# Substitutions in a helical minibinder against an F5/8 type C domain-containing protein

The target was an F5/8 type C domain-containing protein from Streptosporangiales, or possibly one domain of it. The site lay mainly across strands bearing aromatic and charged side chains, next to a helical stretch.

Target sequence: MLKKIVTGFAAVAATTAVALSLPASAQADSYDYSEYWGPVYAKHYLAKAQGWVGVDWDHEGESNEVTVKGRLFDLDNRSYDEGGKCAYVQFEASDFDGDWSPVYSKKYCGYPGYKKFGFEEHDVYSLRVKVCQVGPQGGYAKKCGPWEYLYTAESE

Starting minibinder, 85 residues: MTLLEYLEENGLRFYRNAAEAFRDSPEHMAALQRYYQRLQALLQQGRQGADEREIQKLIYILKKDTFEELERIADREARRARRNQ

All structures and binding outcomes here were predicted computationally, and none was measured.

At the start, binder helix 1 ran along target Y31, Y33, E35 and Y36. Helix 3 crossed target S34 and W52 and reached a basic patch formed by K69, R71 and K116.

## Trial 1: N17R

N17R, in helix 1, ranked worse than the starting design and was dropped. The asparagine had hydrogen-bonded to target E35 and the Y36 backbone while resting against Y36. Arginine kept the backbone bond and formed a salt bridge with E35, but gave up the Y36 packing. The binder shifted, bringing its Q56 and K57 to target D32. The shorter amide's fit may have been worth more than the added charge pairs.

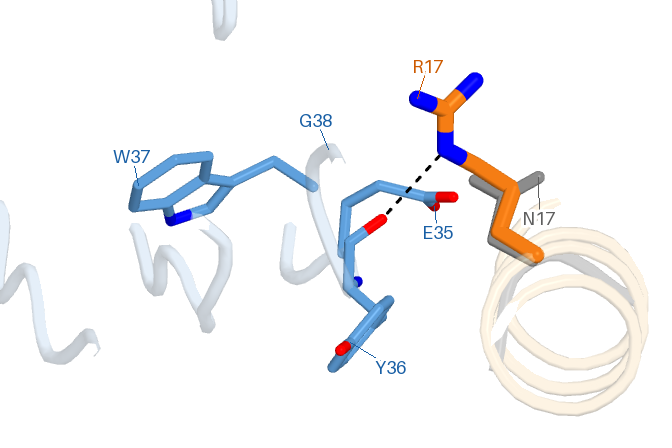
N17R near target E35 and Y36, with the old binder overlaid on the new pose, the old side chain in gray, the new one in orange and target residues in blue. Dashes in these pictures mark polar contacts in a single prediction; only those that persist from model to model count as bonds in the text.

## Trial 2: N10Q/Y60M/A74M

N10Q/Y60M/A74M outperformed the starting design in silico and became the running best. In helix 1, Q10 preserved the packing on target Y33. In helix 3, Y60 had touched target S34 and hydrogen-bonded to target D56, whereas M60 lay against Y33. A74 had only grazed target R71 and Y114, and the longer M74 settled onto R71. The pose moved, and binder L3 left target Y31.

Flexible methionines plausibly suited the tyrosine ring and the arginine's hydrocarbon stem, although no substitution was tested alone.

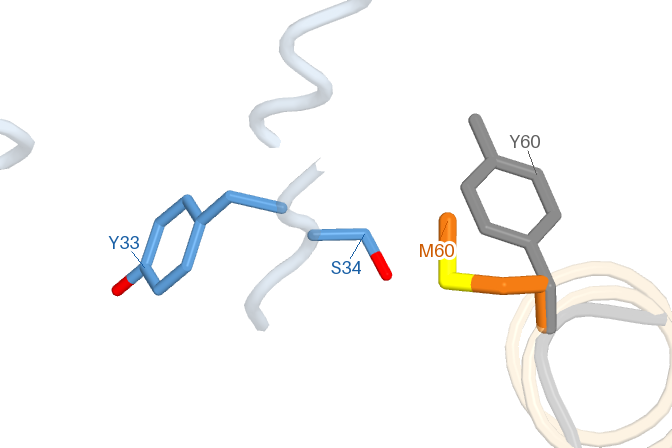
Y60M beside target Y33 and S34, with the old binder overlaid on the new pose.

## Trial 3: Y6R

With Y6R, the design ranked better and replaced the running best. By this point the helix 1 tyrosine only brushed target S30 and D32. Arginine hydrogen-bonded to the target's S30 backbone and leaned on Y31 as the pose shifted again. Its long stem and hydrogen-donating tip probably engaged this helical stretch better than the rigid ring had.

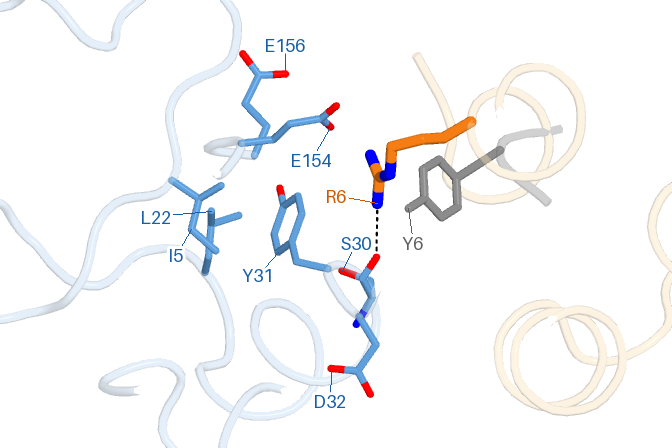
Y6R with target residues including S30, Y31 and D32.

## Trial 4: N84Q

N84Q left the ranking about the same and was not kept. Neither amide made a lasting contact with the target from the end of helix 3, consistent with the neutral result. The salt bridge from binder E68 to target K69 disappeared at no evident cost.

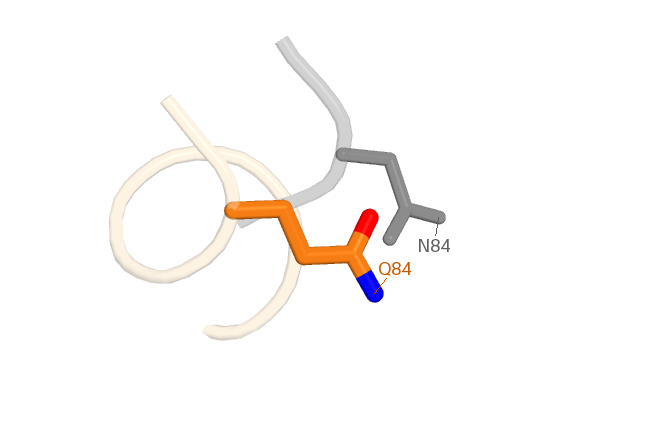
N84Q, with the old binder overlaid on the new pose and no target residue near enough to draw.

## Trial 5: A21V

A21V underperformed the running best in silico and was set aside. The helix 1 alanine had nestled against target Y36 and P39, while valine retained only Y36. A branched side chain may have fitted less well beside the target's loop.

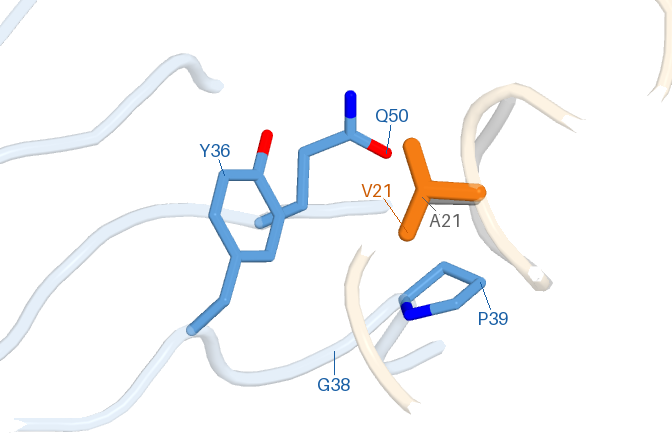
A21V among target Y36, G38, P39 and Q50.

## Trial 6: A21V/K63M/E71M/R79E

A21V/K63M/E71M/R79E ranked better, and all four substitutions entered the running best. In helix 3, K63 had hydrogen-bonded to the target's S34 backbone and touched W52, whereas M63 simply packed against S34. M71 exchanged glutamate's salt bridge and backbone hydrogen bond with target R71 for packing on that residue. V21 only skimmed the target, and position 79 had no stable contact before or after.

Elsewhere, backbone hydrogen bonds appeared between binder Q10 and target S34 and between binder M74 and target Y114. Those linking binder F14 to target E35 and binder Q56 to target S30 vanished, and binder K64 approached the like-charged target K69. Since A21V alone had ranked worse, the gain presumably arose among the other three substitutions or from the combination.

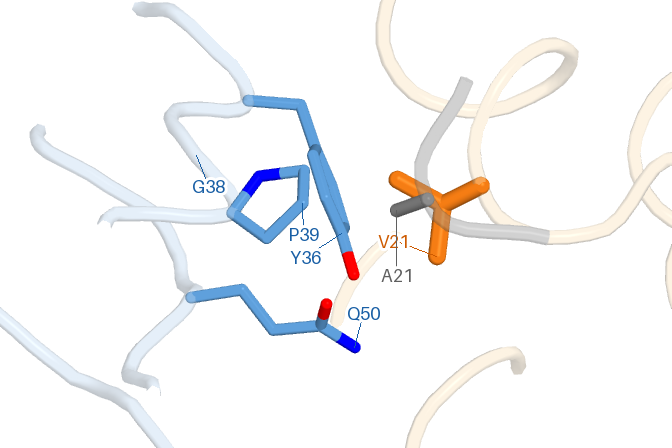
A21V with target Y36, G38, P39 and Q50.

## Trial 7: M63Y

M63Y ranked far worse than the running best and was discarded. Methionine had rested on target S34, and the tyrosine variant could not be placed reliably on the target. Both lysine and methionine had been accommodated here, suggesting room for a slender, flexible chain but not for a bulky ring.

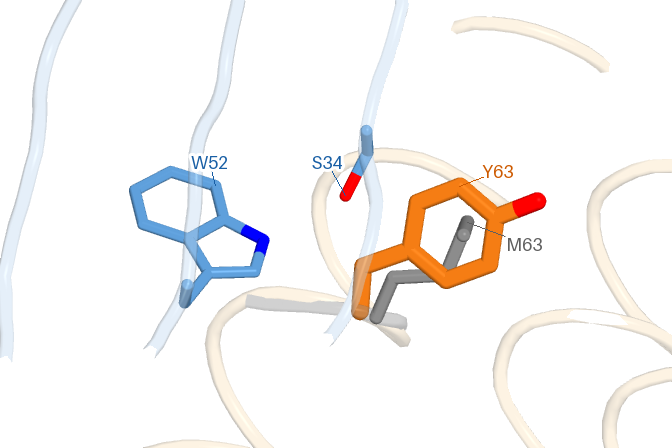
M63Y overlaid on the earlier pose, near target S34 and W52.

## Trial 8: F14I/L70K/M71L

F14I/L70K/M71L underperformed by a wide margin in silico and was rejected. Binder F14 had packed against target E35 and Y36, L70 had lightly touched Y36, and M71 had lain on target R71. No dependable pose emerged to show new contacts. Removing the ring, adding a charge near Y36 or branching the side chain at position 71 could each have disturbed the packing.

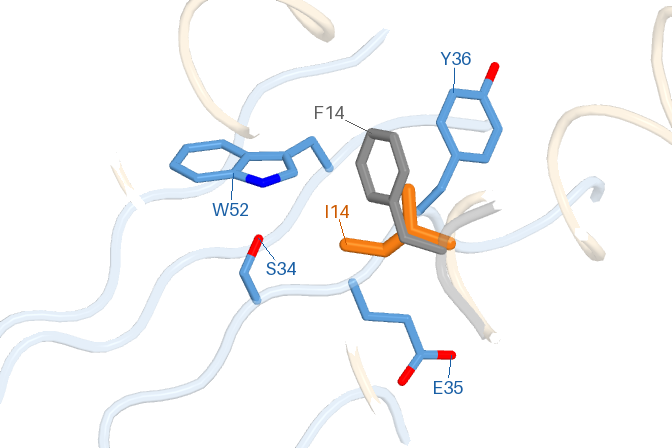
F14I overlaid on the earlier pose, with target S34, E35, Y36 and W52.

## Trial 9: L3P/F14Y/F22V/D75S

L3P/F14Y/F22V/D75S ranked far worse, leaving the running best unchanged. In helix 1, L3 had touched target S30, and both phenylalanines had met target Y36. In helix 3, D75 had formed a salt bridge with target R71 and hydrogen bonds with Y114.

The variant's placement was uncertain, so the cause stayed unresolved. Proline can disrupt a helix, tyrosine added a hydroxyl at a packed position, valine shortened the reach toward Y36, and serine removed a charge.

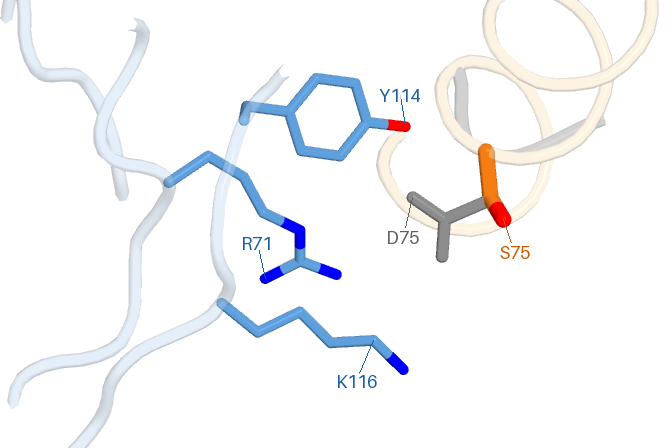
D75S overlaid on the earlier pose, facing target R71, Y114 and K116.

## Trial 10: F67N/M71W/D75W

F67N/M71W/D75W heavily underperformed in silico and was not carried forward. Binder F67 had covered a surface made of target Y36, G51, W52 and K69, while M71 and D75 had both engaged target R71. The variant had no trustworthy pose. A small, polar asparagine was probably a poor cover for that surface, and the tryptophans may have crowded R71 while depriving it of an acidic partner.

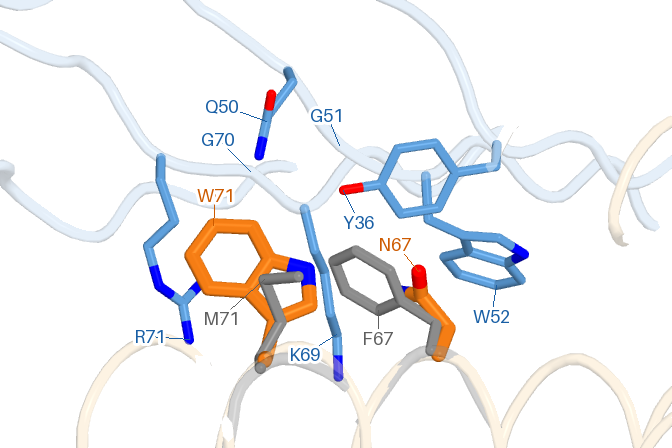
F67N and M71W overlaid on the earlier pose, with target residues including Y36, W52, K69 and R71.

## Trial 11: D75L

On its own, D75L ranked far worse and was dropped. Leucine resembles aspartate in shape, but its side chain could provide neither the salt bridge to target R71 nor a hydrogen bond to Y114. The complex was no longer predicted with confidence. This single substitution suggested that the carboxylate mattered at the basic patch, and that its loss may also have contributed in trials 9 and 10.

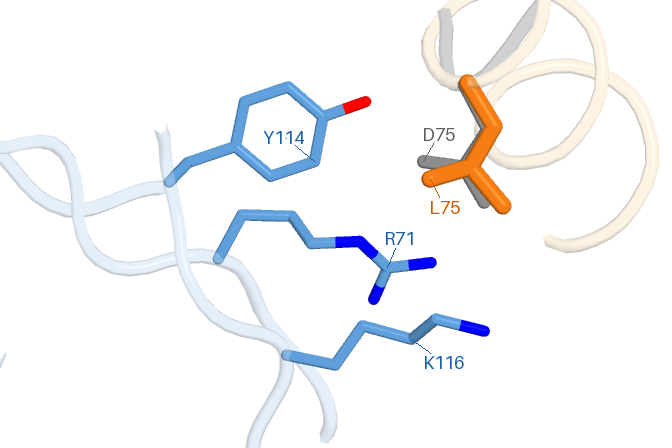
D75L overlaid on the earlier pose, beside target R71, Y114 and K116.

## Trial 12: F14D/N17Y/V21T/R53Y

The running best far outperformed F14D/N17Y/V21T/R53Y in silico and was retained. With no reliable new pose, only the old contacts offered clues. F14D put a negative charge where a ring had packed against target Y36 and the acidic E35. N17Y removed the amide that had hydrogen-bonded to those residues. In helix 3, R53 had touched target A26 and paired with D29 through a charge that tyrosine lacked. V21T altered only a marginal contact, making it a less likely cause.

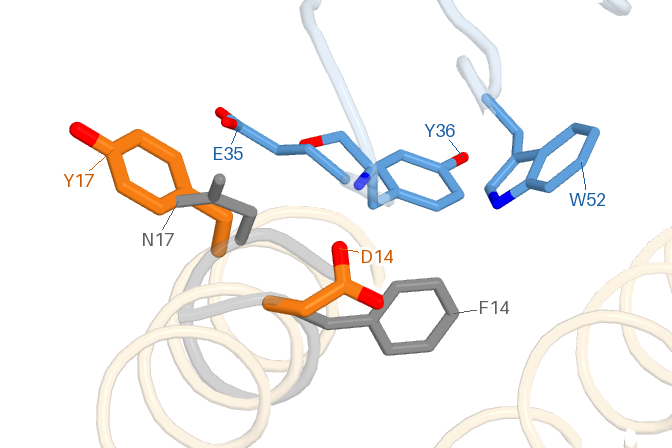
F14D and N17Y overlaid on the earlier pose, near target E35, Y36 and W52.

## Trial 13: Q10I/M63K/K64F/F67L

Q10I/M63K/K64F/F67L ranked far worse and was discarded. Isoleucine could not reproduce the glutamine's hydrogen bond to the target's S34 backbone, and M63K restored a previously tolerated lysine near S34. Binder K64 and F67 had both leaned on target W52, so adding a ring at one position and removing it at the other may have spoiled that fit. The variant's pose was too uncertain to check this.

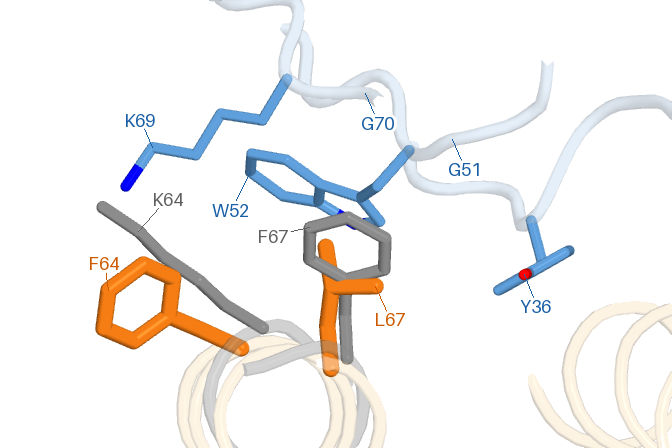
F67L and K64F overlaid on the earlier pose, with target residues including Y36, W52 and K69.

## Trial 14: M60Y/M63H/D75W

M60Y/M63H/D75W greatly underperformed in silico, and the running best stood. The methionines had packed on target Y33 and S34, and D75 had held target R71 and Y114. No credible pose remained. Losing the aspartate echoed trial 11, and a ring at position 63 echoed trial 7, but neither effect could be separated from the return to Y60.

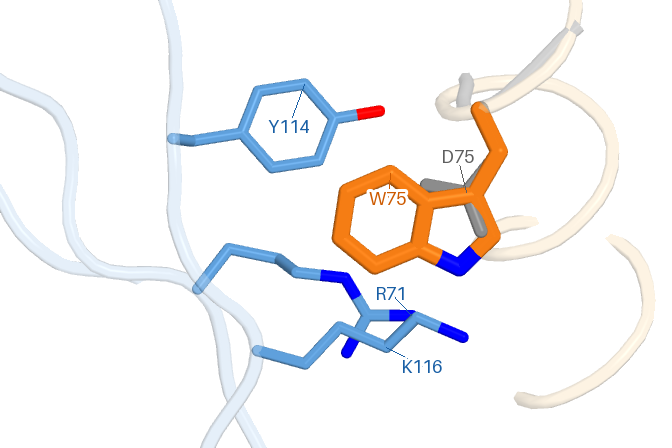
D75W overlaid on the earlier pose, next to target R71, Y114 and K116.

## Trial 15: Q10N/E52P/M71E

Q10N/E52P/M71E ranked about level with the running best and was not adopted. Like glutamine, binder N10 touched target Y33 and hydrogen-bonded to the S34 backbone. Binder position 52 had no persistent contact in either form. E71 recovered its salt bridge and backbone hydrogen bond with target R71.

Binder V21 and Q56 gained contacts with target Y36 and D32, respectively, while binder R6 lost its backbone bond to target S30, and M74 lost contacts with target F73 and Y114. These changes may have balanced out, and target R71 appeared to accept either methionine or glutamate opposite it.

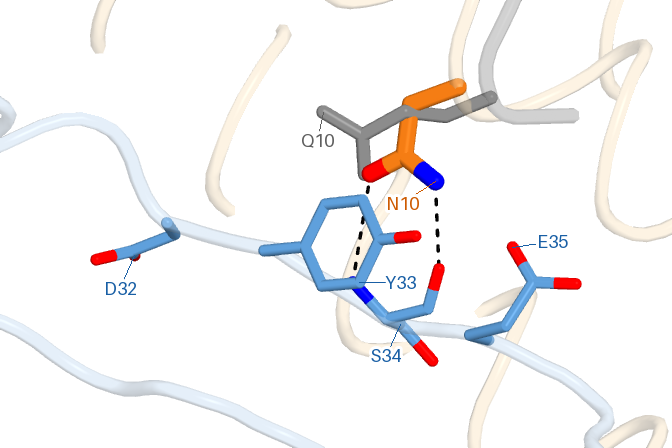
Q10N alongside target D32, Y33, S34 and E35.

## The resulting design

The overall best came from trial 6 and ranked far better than the start, with a confidently predicted interface. It carried Y6R/N10Q/A21V/Y60M/K63M/E71M/A74M/R79E.

Final sequence: MTLLERLEEQGLRFYRNAAEVFRDSPEHMAALQRYYQRLQALLQQGRQGADEREIQKLIMILMKDTFEELMRIMDREAERARRNQ

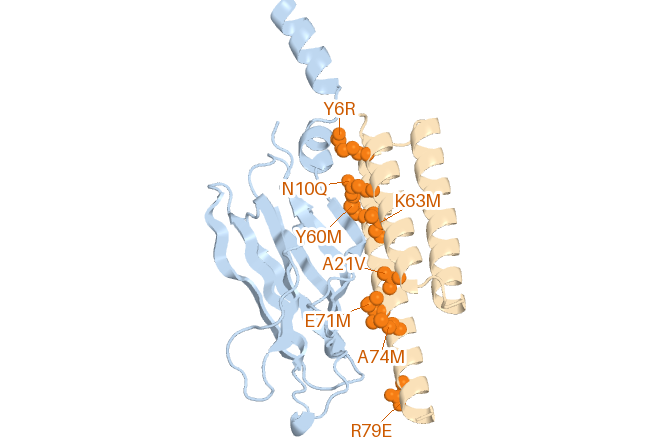
The whole final complex, with the target in pale blue, the binder in pale orange and side chains that differ from the start as orange spheres.

## What the predictions favored

Single substitutions gave the clearest preferences: aspartate at binder position 75 facing target R71 and Y114, a flexible chain such as methionine at 63 against target S34, arginine at 6 beside target S30, and asparagine at 17 bonding to target E35 and Y36.

The modelled interface also rested on binder F14, F22 and F67 around target Y36, an amide at 10 and methionine at 60 on target Y33, arginine at 53 opposite target D29, and methionine at 74 against target R71, F73 and Y114. These positions changed only in combinations, so their individual importance was less certain. Binder position 71 tolerated methionine or glutamate.

The predictions argued against removing the acid at binder position 75, placing a ring at 63, putting arginine at 17 or introducing valine at 21 on its own. More tentatively, they favored leaving the phenylalanines around target Y36 intact.